# Fitting an antibody to a DUF4286 family protein

The site on this DUF4286 family protein poses a mixed chemical problem. Small alanines and glycines leave shallow surfaces and exposed backbone, while charged and hydrophobic side chains lie close by. An antibody Fv must cover this surface without burying polar groups that have no partner. Every structure and binding outcome here is computed rather than measured.

Target sequence: MAKYVMVVPTAPTRGQDDDYNAWYDNVHVGEVCSIPGINSCRRFEAAPDSSPNDPPSPYLAIYEIETDDVDSVVAELSRQAGAGEMNMSPALDLEQARMWVYRQR

Starting antibody: VH: EVQLVQSGAEVKKPGESLNISCKASGYTSTYYFDAWVRQLPGKGLEWMGIIFLADSFTRYSPSFQGQVTISADKSISTAYLQWRSLKASDSAVYYCARQYFLSPYFALWGRGTLVTVSS VL: QSVLTQPPSVSGAPGQRVTISCAGSSSDIDDGYLVYWYQQLPGTAPKLLIYGNDRRPSGVPDRFSGSKSGTSASLAITGLQAEDEADYYCQSLPLKNTGEYVFGTGTKVTVL

Folding the sequences together gives this model.
């Protein structure tokens, strides 16, 4: 199996940070990590005063993935999210969400 | 840039089968939902269903369940809408539209396929 | 089957403001649902006009604005121009549990 990180910058809907963070921590991480191959998640706040370049988002989730087929992991997540099979909060601004996958060397 | 290129207009008779296509041109991945939308003459937009190209997962509107088949060939980035037996009431324009990853709206539309079913 | 109800038509003179309502039940549109708007010029495919209730894609003039309150959403066109004569459709988020998409019944805007 190979190891990857899935890097997910996101933002709350304007003015809804508390609801967004509560939902992300208490609901969303667990649902994403239930997908086979996604093992854990760490969440971060941007530190713009300590960043030479502007952070792409106010919040960041990093998921650890271990799998023989990372494309299947991303496809299953994409299918569940897009098909309404996840409890998606209106406090998440989906239009600002991004997702990158990096393989560990 | 990505464009959705739909197959050409069709003139058919009741009882005939039909397969129309929607091909994504340009750079694209398979992590997209493509929807089919019917517009009857002088009427509004009706969502028929969607397909996820990566694994061919489909979902149909209850109004179209069992009436059409939505399929895809991900190797050529193409979605299909298929009728086993056309009716005159199926005369319409059929649009395909792409829902981007995690985005619940259709920012990219094909030009439509005009289907005329007459005896 | 869920329905998003729009007035069949609205009209205004050039330079005027028109509004288009989009109404559903609490099971169709609630506080958590986002609403999207599409413009369909005569003889053309729909195009995205407003996303996320009130946001405009690049290239959409600021005279188009969206809003949402409870089970109702509204599209406003200020400074109405001849090229705004088109059909307008709202759309809600996919229904919970079924994933169905619902378009509004459509509104024809006529410029007098």

Numbering is sequential along each chain, rather than by an antibody scheme. Each mutant is made from, and compared with, the template, meaning the best design so far.

## Light-chain R to N at position 55

Q: Light-chain R55, in CDR-L2, forms a salt bridge with target D93. What happens when it becomes asparagine?

A: Predicted binding is improved, and the mutant becomes the template. The salt bridge is gone, and the asparagine only brushes target T13. A compact, neutral side chain may fit more easily, though the contacts alone do not explain the gain.

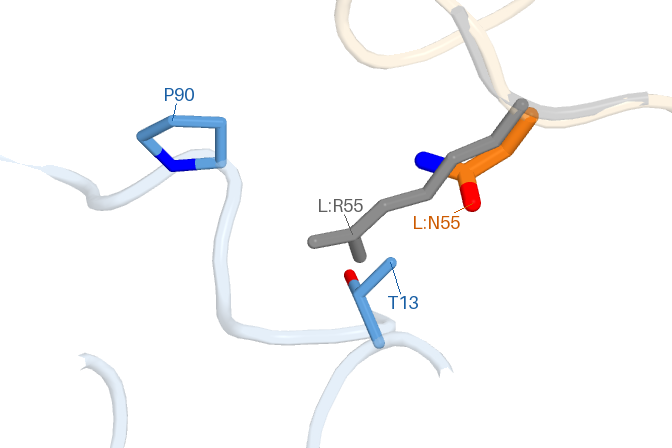
Light-chain R to N at position 55 near target T13 and P90, with the old binder overlaid on the new pose (old side chain gray, new orange, target residues blue). These views use one predicted model apiece and draw its polar contacts as dashes; the text goes by what most predictions agree on, which may be fewer bonds.

## Heavy-chain Y to I at position 31, light-chain L to I at position 34

Q: Heavy-chain Y31 (CDR-H1) rests on target V74 and A75, and light-chain L34 (CDR-L1) on target P90. How does isoleucine fare at both?

A: The pair is predicted to impair binding severely and is discarded. No reliable pose emerges. Isoleucine branches near the backbone and may replace a flat ring poorly, but either substitution could be responsible.

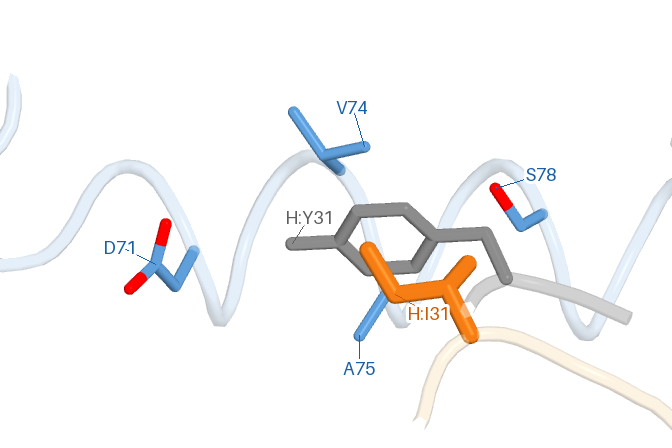
Heavy-chain Y to I at position 31, with target D71, V74, A75 and S78.

## Light-chain N to Y at position 55

Q: Light-chain N55 only grazes target T13. What does a tyrosine do here?

A: Predicted binding is sharply reduced, with no dependable pose, so asparagine stays. Since arginine and tyrosine both fare worse, this position probably prefers a small side chain.

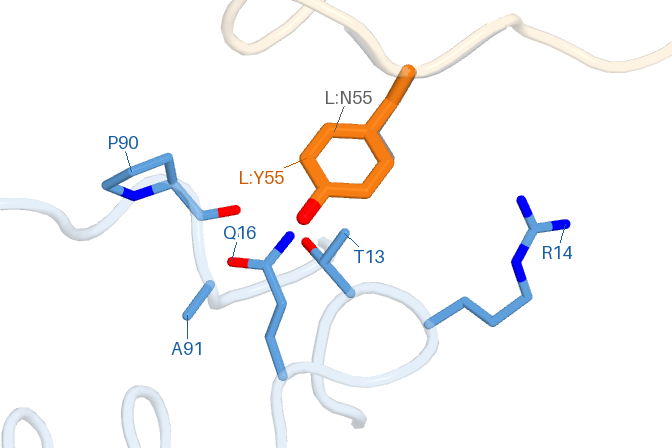
Light-chain N to Y at position 55, overlaid on the template's pose near target T13, R14, Q16, P90 and A91.

## Heavy-chain F to W at position 52 and Q to T at position 99

Q: Heavy-chain F52 (CDR-H2) lies against target A75, S78 and R79, while heavy-chain Q99 (CDR-H3) hydrogen-bonds to the backbone of target G82. What if they become tryptophan and threonine?

A: The combination is predicted to be very damaging and is dropped. The antibody cannot be placed with confidence. Tryptophan may crowd the helix, or branched threonine may distort the loop.

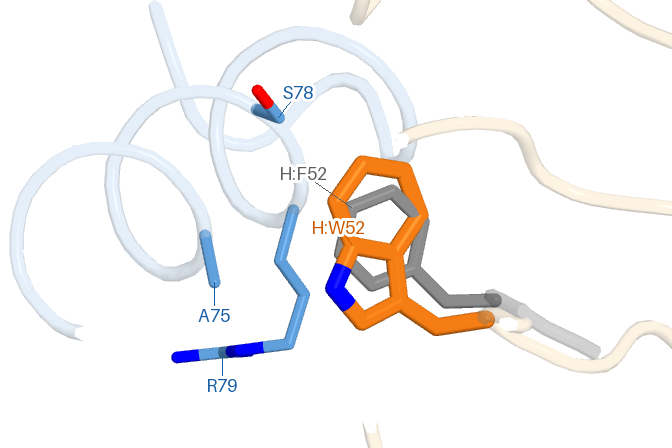
Heavy-chain F to W at position 52, overlaid on the template's pose beside target A75, S78 and R79.

## Heavy-chain D to M at position 55

Q: Heavy-chain D55 (CDR-H2), initially salt-bridged to target R79, only skims it in the template. How does methionine compare?

A: It is predicted to impair binding greatly, so aspartate stays. With no trustworthy pose the reason is uncertain, but a negative charge near target R79 may matter even without close contact.

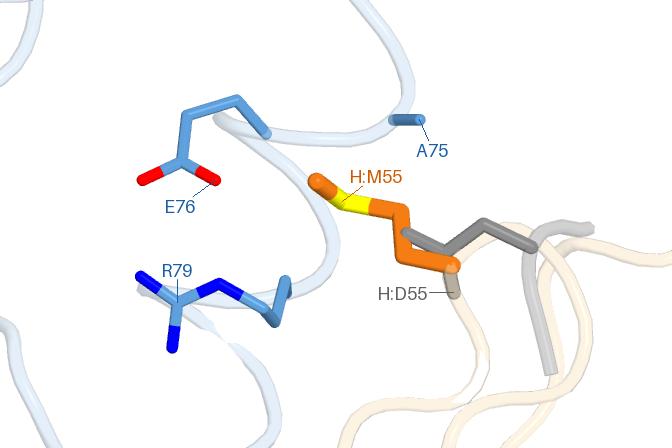
Heavy-chain D to M at position 55, with target A75, E76 and R79.

## Heavy-chain R to N at position 59

Q: Heavy-chain R59 (CDR-H2) forms a salt bridge with target E85 but sits near the like charge of target R79. What follows from neutral asparagine?

A: Predicted binding is greatly reduced, no convincing pose is found, and arginine is retained. The salt bridge plausibly outweighs the repulsion.

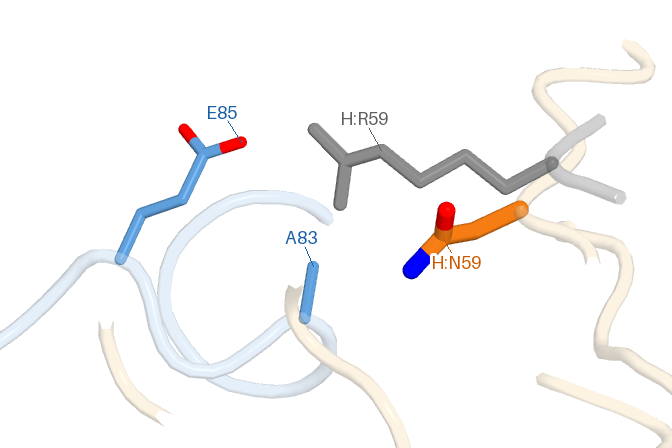
Heavy-chain R to N at position 59, with target A83 and E85.

## Heavy-chain P to V at position 104

Q: Heavy-chain P104, in CDR-H3, makes faint contact with target G82. What does valine change?

A: The substitution is predicted to be advantageous and joins the template. Valine lightly meets target A81, G82 and G84, and light-chain L34 gains packing against target M88. Removing proline's backbone constraint may let the loop settle onto this shallow surface.

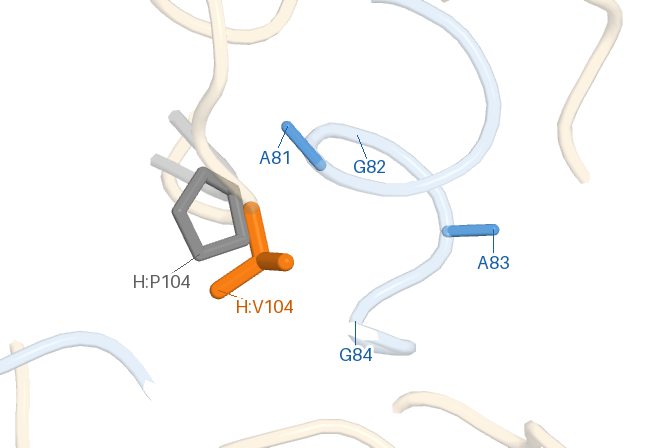
Heavy-chain P to V at position 104, with target A81, G82, A83 and G84.

## Heavy-chain D to F at position 34 and A to K at position 107

Q: Neither heavy-chain D34 (CDR-H1) nor heavy-chain A107 (CDR-H3) touches the target consistently. What if they become phenylalanine and lysine?

A: Together they are predicted to improve binding, and both carry forward. The lysine forms a salt bridge with target E95, while the phenylalanine makes no lasting contact. Heavy-chain Y105 gains a hydrogen bond to target E95, and heavy-chain Y100 loses one to the backbone of target L94. Charge pairing is a plausible cause, but phenylalanine could help from within the antibody.

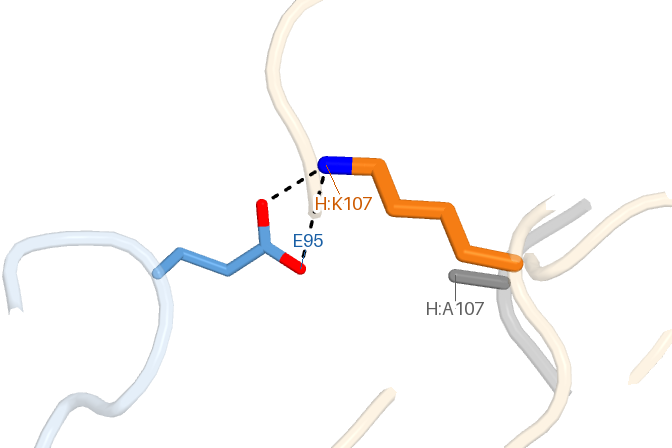
Heavy-chain A to K at position 107, with target E95.

## Heavy-chain S to L at position 103

Q: Heavy-chain S103 (CDR-H3) brushes target A81, G82 and L94. How does a larger, hydrophobic leucine fare?

A: It is predicted to be highly damaging, so serine stays. The leucine and heavy-chain Y105 now press on target L94, but heavy-chain Y100 loses its packing with target L94 and E95, as does light-chain L34 with target M88. The added bulk seems to displace neighbouring contacts.

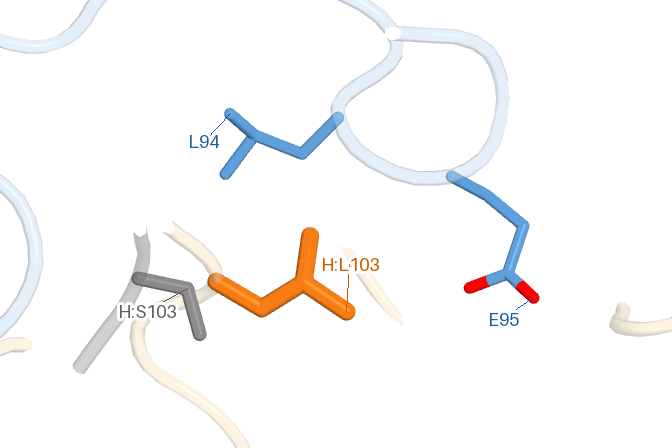
Heavy-chain S to L at position 103, with target L94 and E95.

## Light-chain P to M at position 94

Q: Light-chain P94, in CDR-L3, just reaches target A83 and G84. What comes of methionine?

A: Predicted binding is essentially unchanged, and the template keeps proline. Methionine finds no stable contact, while light-chain L93 settles against target G84, perhaps compensating.

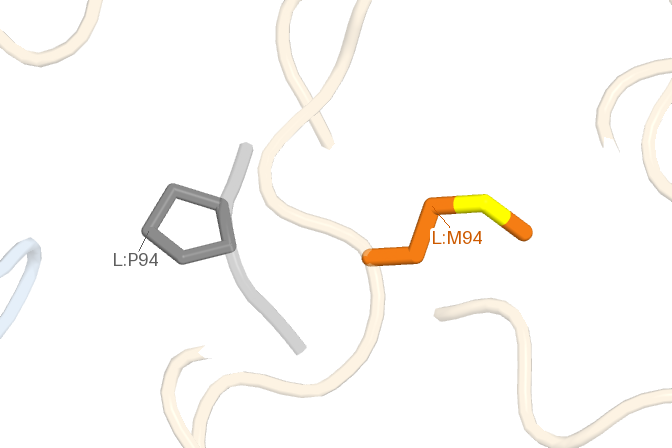
Light-chain P to M at position 94, with the old binder overlaid on the new pose and no target residue near enough to draw.

## Heavy-chain Y to S at position 100

Q: Heavy-chain Y100 (CDR-H3) leans on target L94 and E95. What happens when serine replaces it?

A: The mutant is predicted to improve binding and becomes the template. Serine hydrogen-bonds to target E95, and heavy-chain Q99 and Y105 gain packing on target G82 and E95, respectively. Heavy-chain Y31 loses a hydrogen bond to target D71, and heavy-chain R59 nears target R79. A small hydrogen-bond donor may suit the glutamate better than a bulky ring.

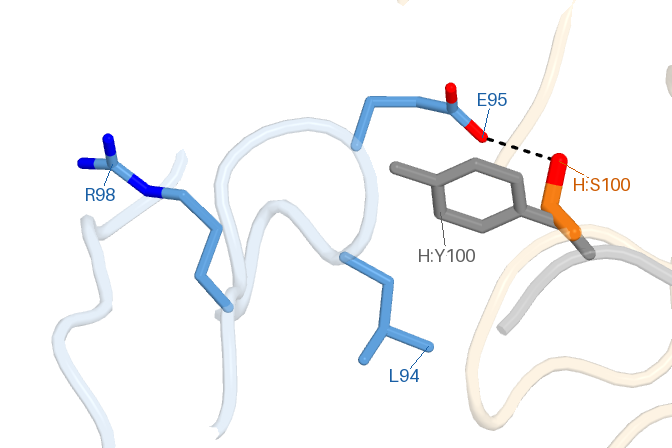
Heavy-chain Y to S at position 100, with target L94, E95 and R98.

## Heavy-chain Q to N at position 99, light-chain L to I at position 34 and G to P at position 99

Q: Heavy-chain Q99 packs against target G82 and hydrogen-bonds to its backbone, light-chain L34 rests on target P90, and light-chain G99 (CDR-L3) has no regular contact. What do asparagine, isoleucine and proline bring, respectively?

A: Predicted binding is improved, and all three are kept. Asparagine only grazes target G82, isoleucine still meets target P90, and proline skims target A83 and G84. Heavy-chain L102 and V104 and light-chain L93 gain packing on target L94, G82 and G84, respectively. Heavy-chain R59 moves away from target R79, and heavy-chain F101 leaves target A97 and R98.

The loops may seat better, though no single substitution can be credited. Isoleucine's acceptance here suggests that its earlier pairing suffered from the heavy-chain position 31 substitution.

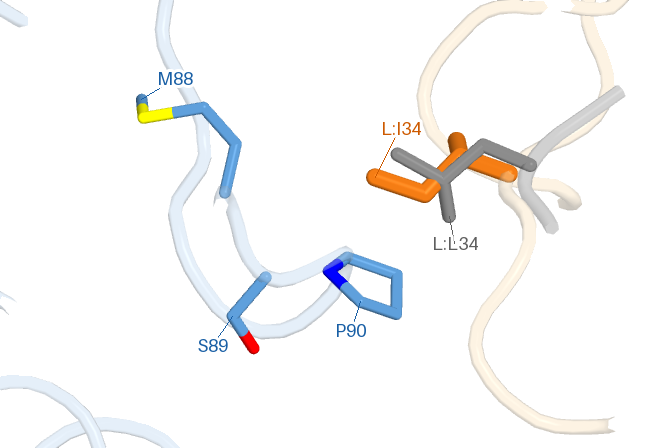
Light-chain L to I at position 34, with target M88, S89 and P90.

## Heavy-chain F to L at position 52

Q: Heavy-chain F52 still covers target A75, S78 and R79. How does leucine compare?

A: Leucine is predicted to be tolerated, without clear gain, so phenylalanine stays. It covers the same residues, suggesting that aromaticity is dispensable. Heavy-chain F33 and L102 lose packing on target A83 and L94, respectively, and heavy-chain R59 again nears target R79.

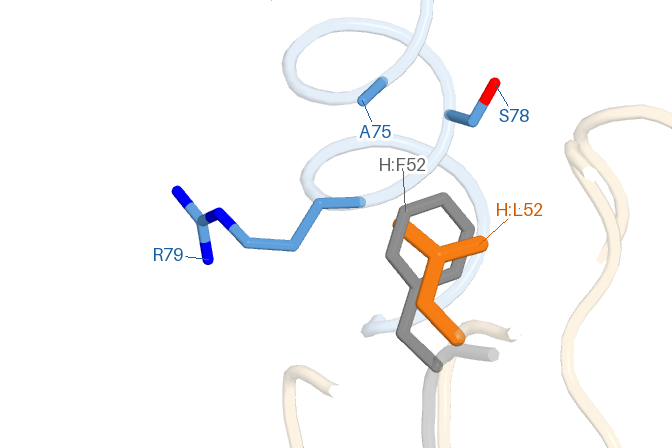
Heavy-chain F to L at position 52, with target A75, S78 and R79.

## Light-chain K to N at position 96

Q: Light-chain K96 (CDR-L3) lies against target E85. What is the effect of asparagine?

A: Predicted binding is about unchanged, and the template stands. Asparagine makes no persistent contact, so the lysine's contribution is probably small.

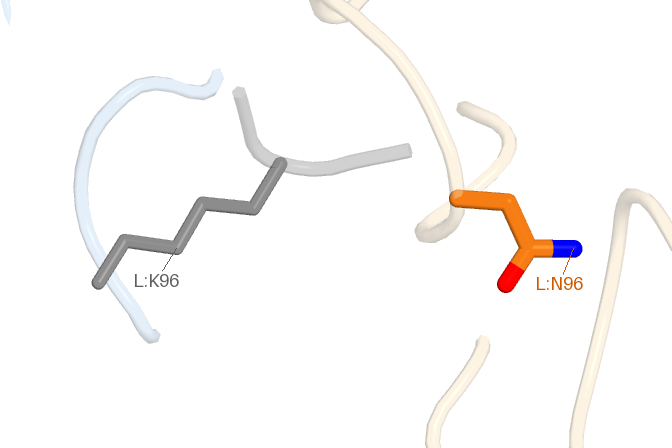
Light-chain K to N at position 96, with the old binder overlaid on the new pose and no target residue within drawing range.

## Heavy-chain Y to F at position 31, light-chain D to T at position 54

Q: Heavy-chain Y31 sits on target V74 and A75, and light-chain D54 (CDR-L2) brushes target T13 and Q16. What if they become phenylalanine and threonine?

A: The pair is predicted to be roughly neutral and is not adopted. Both positions keep their contacts. Heavy-chain F101 regains target A97 and R98, while heavy-chain L102 loses target L94. The tyrosine's hydroxyl appears unnecessary.

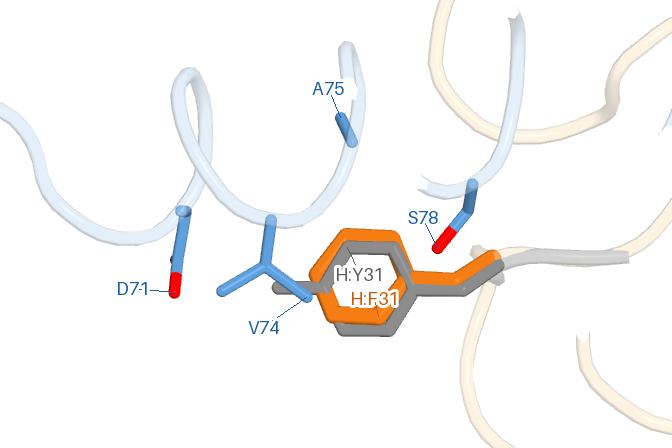
Heavy-chain Y to F at position 31, with target D71, V74, A75 and S78.

## What this target wants from a binder

The best design is the template produced by the triple substitution, with a confidently modelled interface and far better predicted binding than the start. Its new residues are heavy-chain F34, N99, S100, V104 and K107, and light-chain I34, N55 and P99.

Final antibody: VH: EVQLVQSGAEVKKPGESLNISCKASGYTSTYYFFAWVRQLPGKGLEWMGIIFLADSFTRYSPSFQGQVTISADKSISTAYLQWRSLKASDSAVYYCARNSFLSVYFKLWGRGTLVTVSS VL: QSVLTQPPSVSGAPGQRVTISCAGSSSDIDDGYIVYWYQQLPGTAPKLLIYGNDNRPSGVPDRFSGSKSGTSASLAITGLQAEDEADYYCQSLPLKNTPEYVFGTGTKVTVL

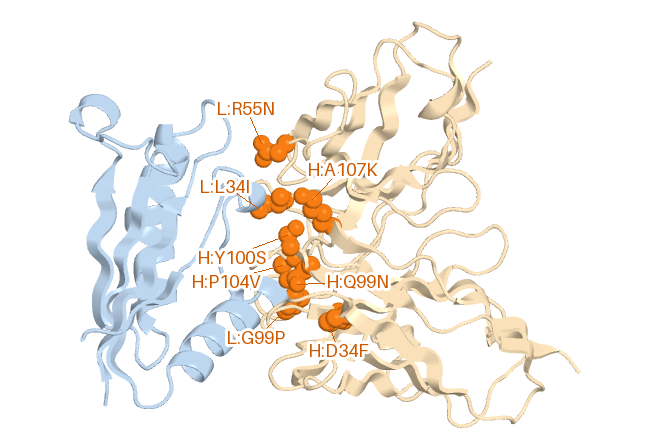
The whole final complex, with the target pale blue, the binder pale orange and side chains that differ from the start as orange spheres.

The predictions favor hydrophobic cover along target V74 to A83, supplied by heavy-chain Y31, F33, F52, F57, L102 and V104. Heavy-chain position 31 seems to want a ring, whereas position 52 also accepts leucine. Heavy-chain F101 and light-chain I34 extend the packing to target M99 and P90.

They also favor partners for the target's acids: heavy-chain R59 for target E85, heavy-chain S100, Y105 and K107 for target E95, and light-chain Y51 for target D93. They disfavor bulky side chains at heavy-chain position 103 and light-chain position 55, and removing the charge from heavy-chain D55 or R59.